Interviewer: The target is a bacterial short chain dehydrogenase: MGKVWLITGASSGFGRSIAEAALAAGDHVVASARRLEALADLVSAHPDRVLPLELDVTDSARIPTAVAEAAGWRGGIDVLVNNAGYALVGAVEENTDAELRGMLEVMFFGAAAMTRAVLPHMRGQGSGAIVQISSLGGHCRSRATPPTRRRSSRSKACPRRWPTR

The starting binder is an 84-residue minibinder: MSKELKEFLELIAALVLLVSNGKFSEEEIEKLWKEIKKAYEKLRKKYPGFYIEVEVYAFFNGKKRKLRIPLGGDGESIFYKDDS

This is the structural model for those sequences.
Amino acid sequence: MGKVWLITGASSGFGRSIAEAALAAGDHVVASARRLEALADLVSAHPDRVLPLELDVTDSARIPTAVAEAAGWRGGIDVLVNNAGYALVGAVEENTDAELRGMLEVMFFGAAAMTRAVLPHMRGQGSGAIVQISSLGGHCRSRATPPTRRRSSRSKACPRRWPTR
Amino acid sequence: MSKELKEFLELIAALVLLVSNGKFSEEEIEKLWKEIKKAYEKLRKKYPGFYIEVEVYAFFNGKKRKLRIPLGGDGESIFYKDDS
């Protein structure tokens, strides 16, 4: 039968594109978002193959129960897509520092918690795939404060995260 | 979402789907990767600083596979196998 995908941040962007590809292939999607109404059009288009799941991946207490709900829907989780919290190109330039900080928390802590909750299911199944967005593109700094040339003096002065120009 | 970004993300999603199903040929991957590079070049003209990495970790039939899609980087291979 078709595979079951659990996709965080599934209402738009990359997560939505993956959800639509999986559905077009005849698979089932547990589509997660912070607000269920953001998933309404996806559910309406695929009422028997999409399970909407309200989930904030920073809510550590909710994650195990949400994952159990996802695994129970069609008898497992074949693919986890950790996509929540990533900004699309262009949107990074429009975000405040507080919004960017919130996105980073989702990207690191939420993805780890989701993976930890899903792995036992995949190990019990003997198979699974985890899709991880591992970095975010687009420069979000408002000014040219990127590291200039890499030099010892800059690294000694606690250089910017970036070792290059 | 811009047209270029939508097209690019759809192609990446197709590659992710192919690898995550555990059945793929190098020919299918190579063909899709060529399309992805074309879409990426168009996207970079509109968004010169665009950068994304996607990693897929797959386990099936006792074998582990990893795919890394490093766009905006140094142009290395999109596929990495760890069979040991």
């Amino acid at each position: 039968m078709g595979k079951v995908w659990l996709i965080t941040g599934a209402s738009s962007g990359f997560g939505r594109s993956i959800a639509e590809a999986a559905l077009a292939a005849g698979d089932h999607v547990v589509a997660s978002a912070r607000r269920l109404e953001a998933l309404a059009d996806l559910v309406s288009a695929h009422p028997d193959r999409v399970l909407p799941l309200e989930l904030d991946v920073t809510d550590s207490a909710r994650i195990p129960t949400a994952v159990a709900e996802a695994a129970g829907w069609r008898g497992g989780i074949d693919v986890l897509v950790n996509n929540a919290g990533y900004a699309l190109v262009g949107a990074v330039e429009e975000n405040t520092d507080a919004e960017l900080r919130g996105m980073l928390e989702v990207m690191f802590f939420g993805a780890a918690a989701m993976t930890r909750a899903v792995l036992p299911h995949m190990r019990g199944q003997g198979s699974g795939a985890i899709v991880q967005i591992s970095s975010l593109g687009g420069h979000c700094r408002s000014r040219a404060t990127p590291p200039t040339r890499r030099r010892s003096s800059r690294s000694k002065a606690c250089p910017r995260r970036w070792p290059t120009r | 979402m811009s047209k270029e970004l939508k097209e690019f993300l759809e192609l990446i999603a197709a590659l992710v789907l192919l690898v995550s199903n555990g059945k793929f040929s190098e020919e299918e991957i190579e063909k899709l990767w060529k399309e992805i590079k074309k879409a990426y070049e168009k996207l970079r003209k509109k968004y010169p600083g665009f950068y994304i990495e996607v990693e897929v970790y797959a386990f099936f039939n006792g074998k582990k596979r990893k795919l890394r899609i490093p766009l905006g980087g140094d142009g290395e291979s999109i596929f990495y196998k760890d069979d040991s």

Where do they meet?

Designer: The binder's first helix lies against the target's W5, F14 and I18, while its first strand pairs, backbone to backbone, with the target strand from G128 to S134. All structures and binding effects here are computed predictions, not laboratory measurements.

Interviewer: Start with E10→D + Y47→M + E55→T + F60→D. Helix residue E10 has no stable contact, and loop residue Y47 rests on target V89. In the strand, E55 pairs with target Q132 and F60 grazes target S127. Good idea or bad?

Designer: Good: predicted affinity rises, making this the running best. D10 hydrogen-bonds to target S17, D60 packs against S127, T55 keeps the pairing, and M47 lets go. Threonine suits strands, which may help, but the replacements share the credit.

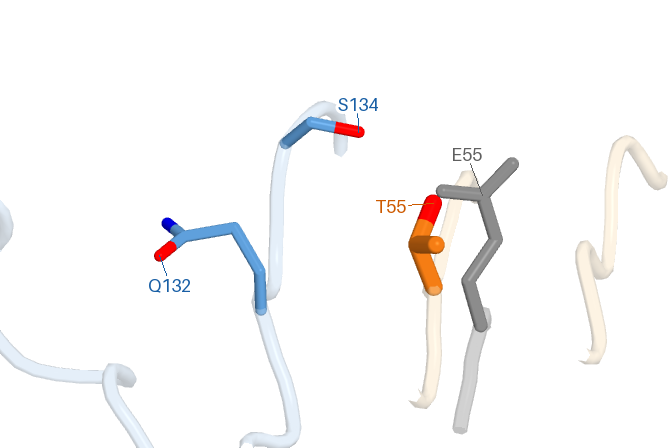
E55→T beside target Q132 and S134, with the old side chain gray, the new one orange and target residues blue. In every panel, a dashed line is a polar contact in that particular model; some don't hold up in repeat predictions, and the text doesn't count them.

Interviewer: Next, V16→M + E53→R. Helix residue V16 touches target W5 and V131; strand residue E53 bonds to target S134 and S135. Does binding strengthen or weaken?

Designer: It is predicted to weaken sharply. M16 also reaches target I18, while R53 keeps only a backbone bond to S134. Methionine may crowd the helix, or arginine may suit the strand poorly.

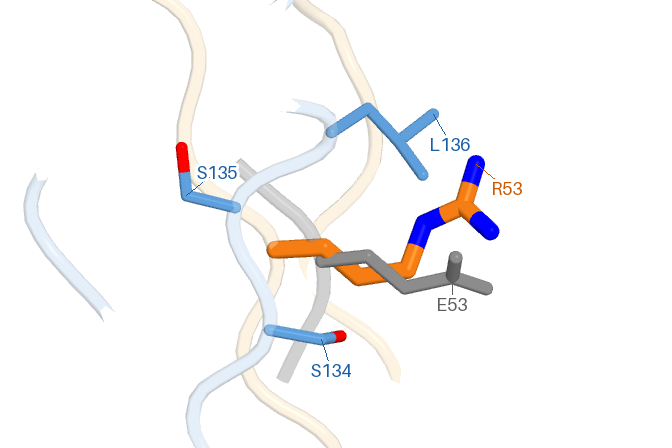
E53→R with target S134, S135 and L136.

Interviewer: Is A13→G + G73→S deleterious? Helix residue A13 sits against target S17 and I18; loop residue G73 has no lasting contact.

Designer: Yes, in the prediction. G13 only brushes target I18 and A21, S73 stays uninvolved, and the binder's D10 loses its hydrogen bond. Glycine removes a packing methyl group and tends to loosen helices, a likely explanation.

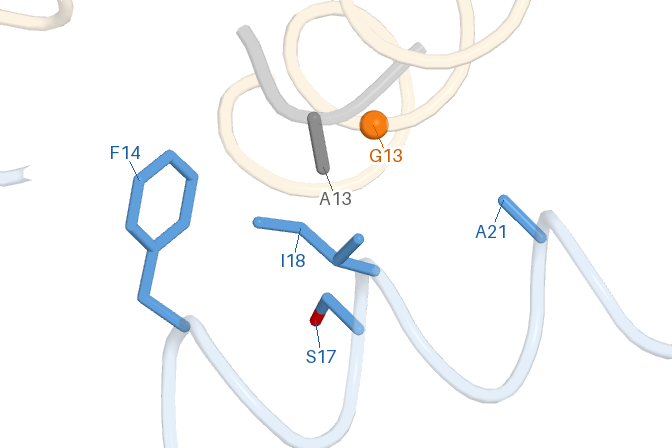
A13→G among target F14, S17, I18 and A21.

Interviewer: Would L9→Y + F50→V hurt the grip? Helix residue L9 contacts target F14, and loop residue F50 contacts target L136.

Designer: No, the predicted grip improves, and both carry forward. Y9 spans target G13, F14 and L136, while V50 retains only glancing contacts. The broad ring plausibly covers this patch better than leucine.

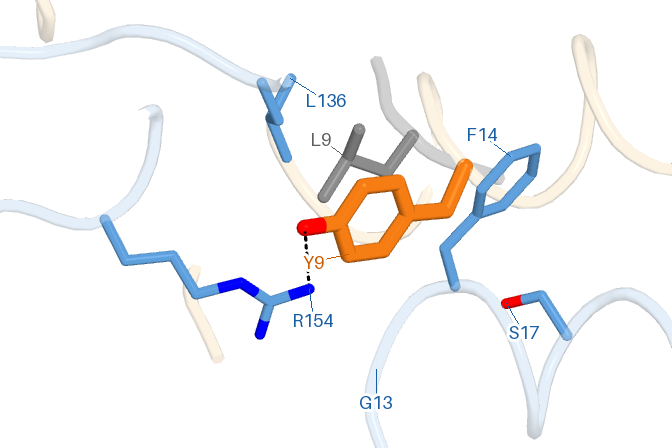
L9→Y near target G13, F14 and L136.

Interviewer: Consider G49→Q + T55→L. Loop residue G49 skims target G137 and G138, and T55 pairs with target Q132. A good idea?

Designer: A bad one; predicted binding drops. Q49 adds faint contacts with target R141 and R151, and L55 still pairs, but the binder's Y51 loses its backbone bond to G137. Losing glycine's flexibility or threonine's strand preference could be responsible.

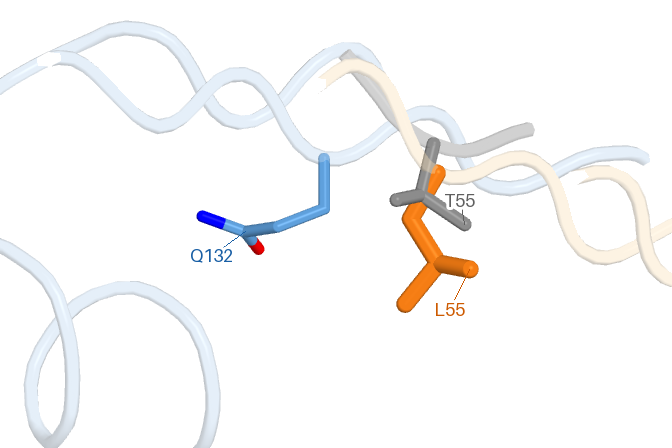
T55→L beside target Q132.

Interviewer: In the strand, V56 lies on target V131 and A58 on target A129. Is V56→I + A58→R stronger or weaker?

Designer: Neither; predicted binding stays about the same, so the running best stands. I56 still covers V131, while R58 hardly meets G128 and A129. The binder gains contacts with target Y86 and loses others with G137 and S127, perhaps an even trade.

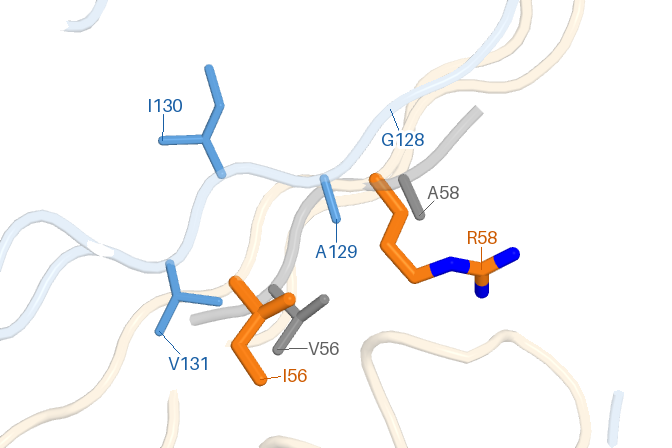
V56→I + A58→R along target G128 to V131.

Interviewer: Is I52→V + A58→R deleterious? Strand residue I52 touches target F14 and L136, and A58 again starts on A129.

Designer: Yes, the modelled binding suffers. V52 gives up both partners, merely grazing target S134 and S135, and R58 again makes little contact. Since arginine was tolerated alongside I56, the shorter side chain at 52 is the likelier cause.

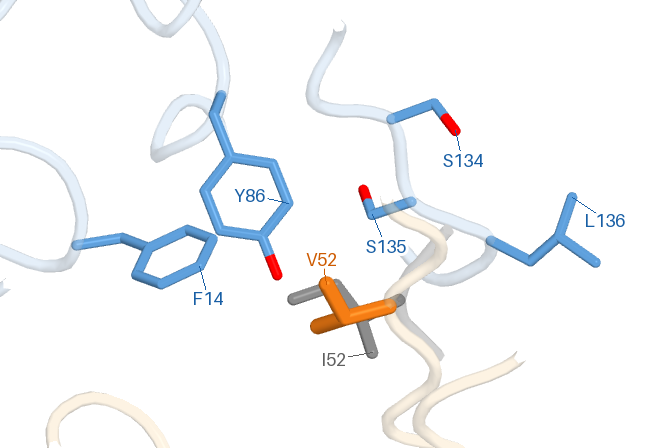
I52→V near target F14, S134, S135 and L136.

Interviewer: Would N21→S + F79→T hurt? N21, in the first helix, leans on target K3; F79, in the third strand, has no regular target partner.

Designer: Yes, binding is expected to weaken. S21 scarcely reaches K3, T79 stays clear, and the binder's Y51 leaves target G137. Serine may be too short, or removing phenylalanine may unsettle the binder's fold.

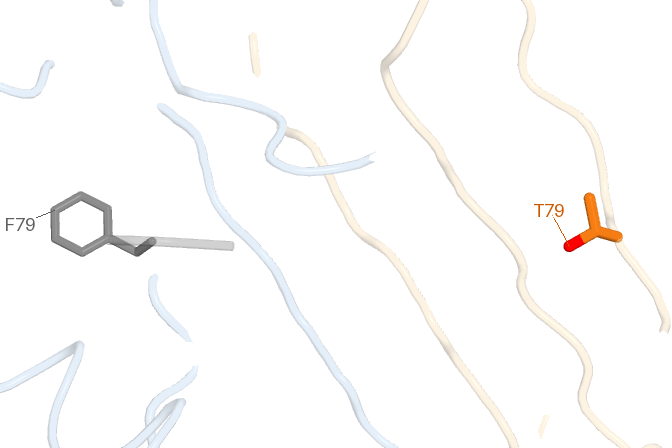
F79→T, with the old binder laid onto the new pose and no target residue close enough to draw.

Interviewer: What about Y51→K + D83→E? Strand residue Y51 packs against and backbone-bonds to target G137, while loop residue D83 has no firm contact. Good or bad?

Designer: Bad, with lower predicted affinity. K51 moves to target G138 without that bond, and E83 adds nothing. A flexible lysine may support this end of the strand less well than a ring.

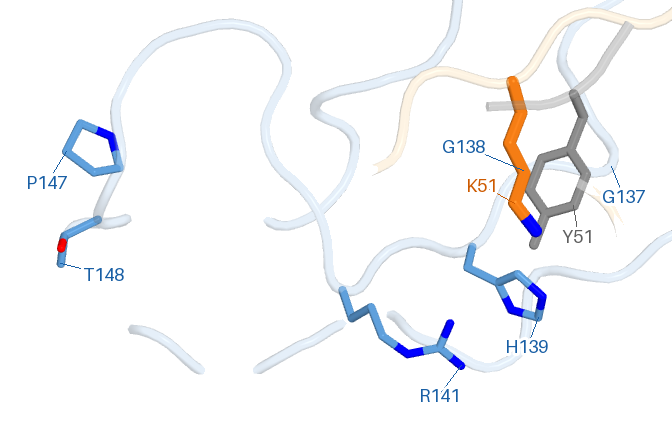
Y51→K near target G137, G138 and H139.

Interviewer: Does Y9→N + A13→F strengthen or weaken binding? Y9 covers target G13, F14 and L136; A13 faces target S17 and I18.

Designer: The prediction is far weaker, with no reliable placement from which to read contacts. Presumably asparagine sacrifices hydrophobic surface, phenylalanine overfills alanine's space, or both.

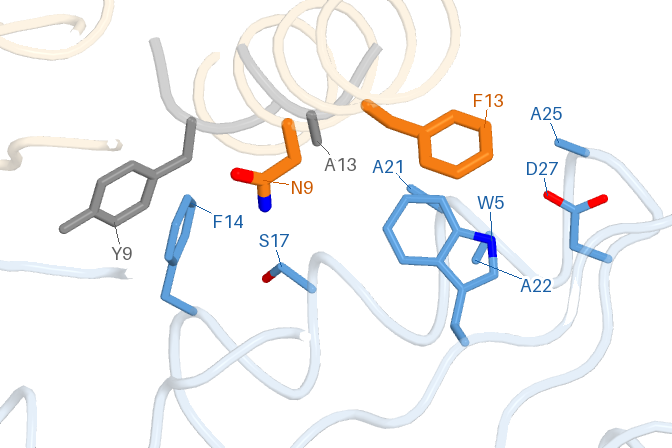
Y9→N + A13→F with target residues including F14, S17 and A21.

Interviewer: Is A13→V + D82→S deleterious? A13 has those same partners, and D82, in the third strand, has no persistent ones.

Designer: Severely so, as predicted. V13 adds target A21 and S82 touches nothing steadily, but the binder's D10 and S20 lose target S17 and V79, respectively. Even valine's modest branching may push the helix out of place.

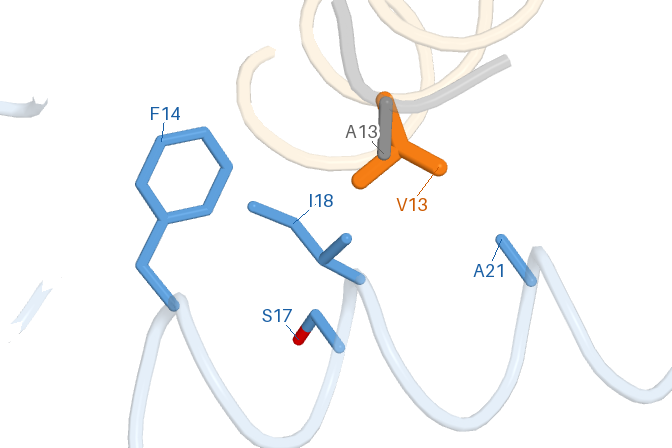
A13→V among target F14, S17, I18 and A21.

Interviewer: Would N21→F + G49→E + E76→D + I78→E hurt? N21 touches target K3, and G49 skims target G137 and G138. Loop residue E76 and third-strand residue I78 lack stable contacts.

Designer: Yes, predicted binding falls steeply. F21 reaches target K3 and W5, but the binder's S20 loses W5 and L17 loses A22. None of the new acidic residues engages. The ring may displace its neighbours, though the other replacements could matter too.

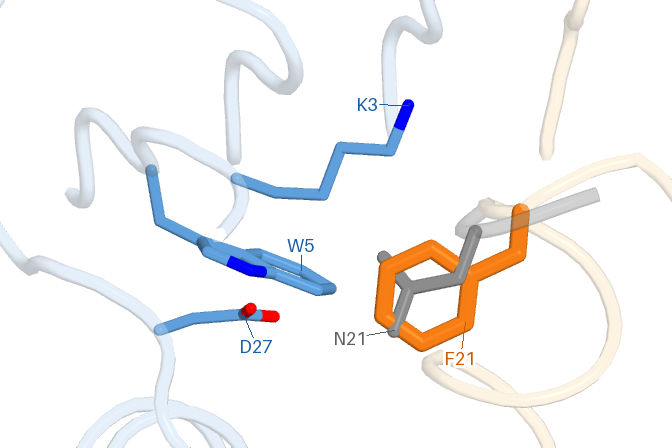
N21→F near target K3, W5 and D27.

Interviewer: Take E76→I + I78→M, where neither old residue holds the target. Good idea or bad?

Designer: Good; computed affinity rises, and this becomes the running best. Neither new residue makes a steady contact, and the binder's Y51 even loses target G137. The contacts don't explain the gain.

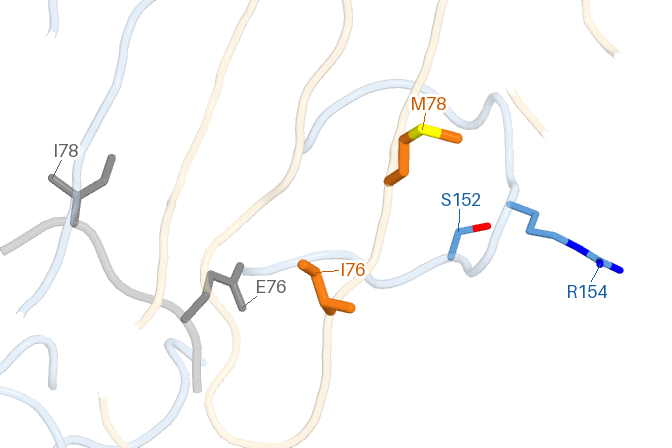
E76→I + I78→M near target S152 and R154, with the old binder laid onto the new pose.

Interviewer: P48→E + I76→W changes loop residues without lasting target contacts. Stronger or weaker?

Designer: Much weaker, by prediction. W76 brushes target W162 and E48 stays free, while the binder's V54 loses target F14 and A58 loses A129. Removing a rigid proline or adding a bulky ring may disturb the strand indirectly.

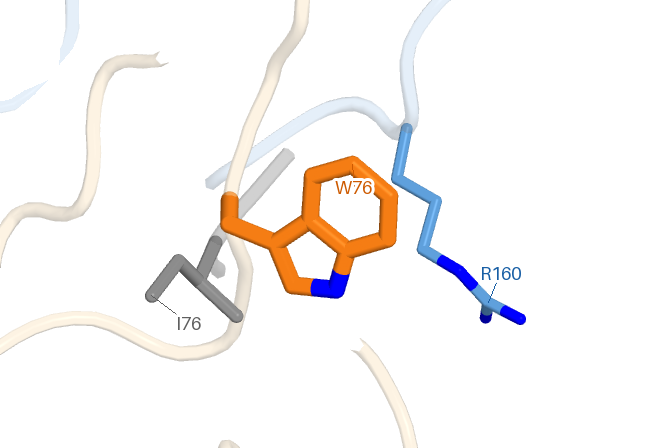
I76→W near target R160.

Interviewer: Is Y57→P + A58→Q + F79→T + Y80→Q deleterious? Y57 pairs with target I130, A58 rests on target A129, and third-strand residues F79 and Y80 have no regular partners.

Designer: Yes, the predicted loss is large, and no dependable pose emerges. Proline lacks the backbone hydrogen used in strand pairing, making it a natural suspect, though losing the aromatic residues could also damage the fold.

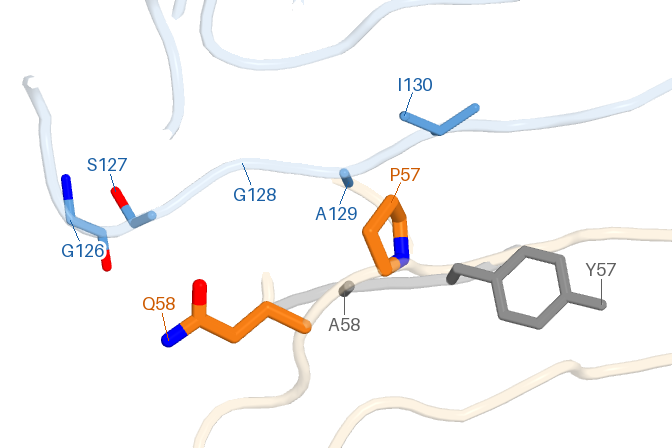
Y57→P + A58→Q along target G126 to I130, with the variant laid onto the earlier design's pose.

Interviewer: Would K46→V + E53→L hurt the grip? K46, in the second helix, has no stable contact; E53 now holds target S134 only through its backbone.

Designer: No, the grip is expected to improve, and both carry forward. L53 preserves that bond, and V46 remains uninvolved. An uncharged side chain may suit 53 better than glutamate or arginine, but no new contact confirms that.

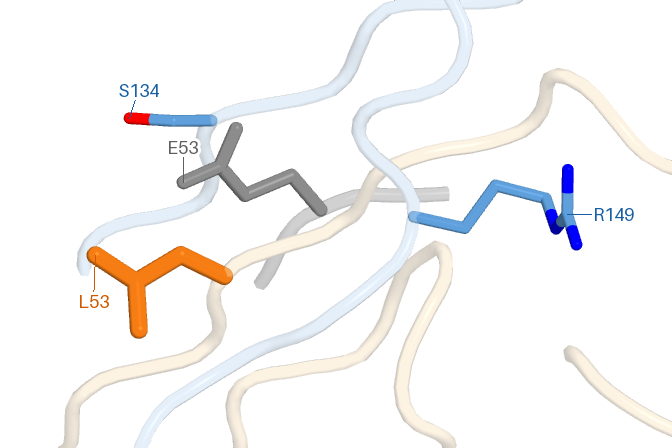
E53→L near target S134 and R149.

Interviewer: And Y9→M + N61→I? Y9 now covers target G13 and F14, while loop residue N61 backbone-bonds to target G126. Good or bad?

Designer: Bad; predicted binding drops heavily, and the binder adopts a different pose. M9 keeps both partners, while I61 packs against target L119 and M122 and bonds to G128 instead. That hydrophobic attraction may pull the strand out of alignment, and losing the ring at 9 may contribute.

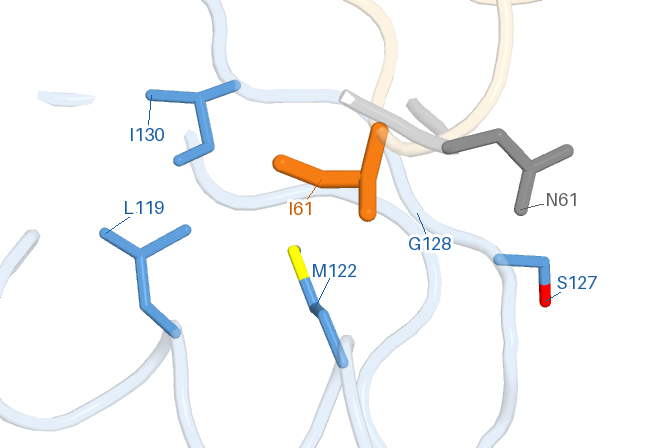
N61→I near target L119, M122 and G128, with the old binder laid onto the new pose.

Interviewer: Which design comes out best overall?

Designer: The one carrying L9→Y + E10→D + K46→V + Y47→M + F50→V + E53→L + E55→T + F60→D + E76→I + I78→M. It is predicted to bind far better than the start, with a confidently modelled interface: MSKELKEFYDLIAALVLLVSNGKFSEEEIEKLWKEIKKAYEKLRKVMPGVYILVTVYAFDNGKKRKLRIPLGGDGISMFYKDDS

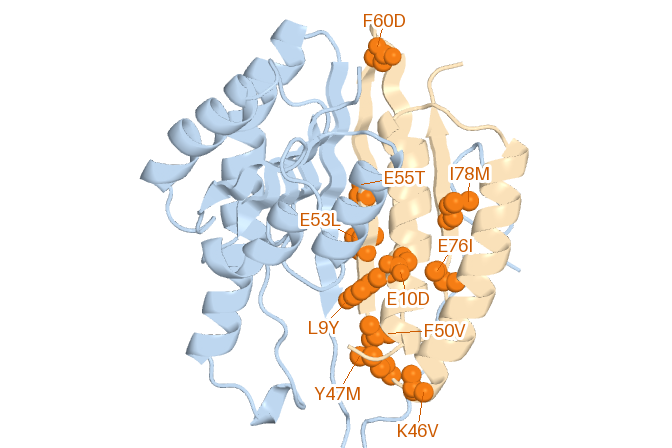
The final complex, with the target pale blue, the binder pale orange and side chains that differ from the start as orange spheres.

Interviewer: So what does this target want from a binder?

Designer: The predictions favor a paired strand beside a closely fitting helix. The backbones of binder residues 51, 53, 55, 57, 59 and 61 bond along the target from L136 back to G126. Hydrophobic V54, V56 and A58 cover target I133, V131 and A129, and F59 reaches target M122. The favored strand also has tyrosine at 51, isoleucine at 52, leucine at 53 and threonine at 55.

In the helix, they favor an aromatic Y9 and hydrophobic I12 against target F14, D10 bonding to target S17, and a small A13 against S17 and I18. Aliphatic V16 and L17 meet target V131 and W5, while polar S20 and N21 meet target V79, K3 and D27.

They disfavor glycine or anything larger than alanine at 13, proline in the pairing strand, loss of the ring at 9, and replacing asparagine at 21 or 61. Because every step combines replacements, these individual preferences remain inferences. Extra contacts alone are a poor guide, since several variants gain them locally yet lose predicted affinity as the rest of the interface shifts.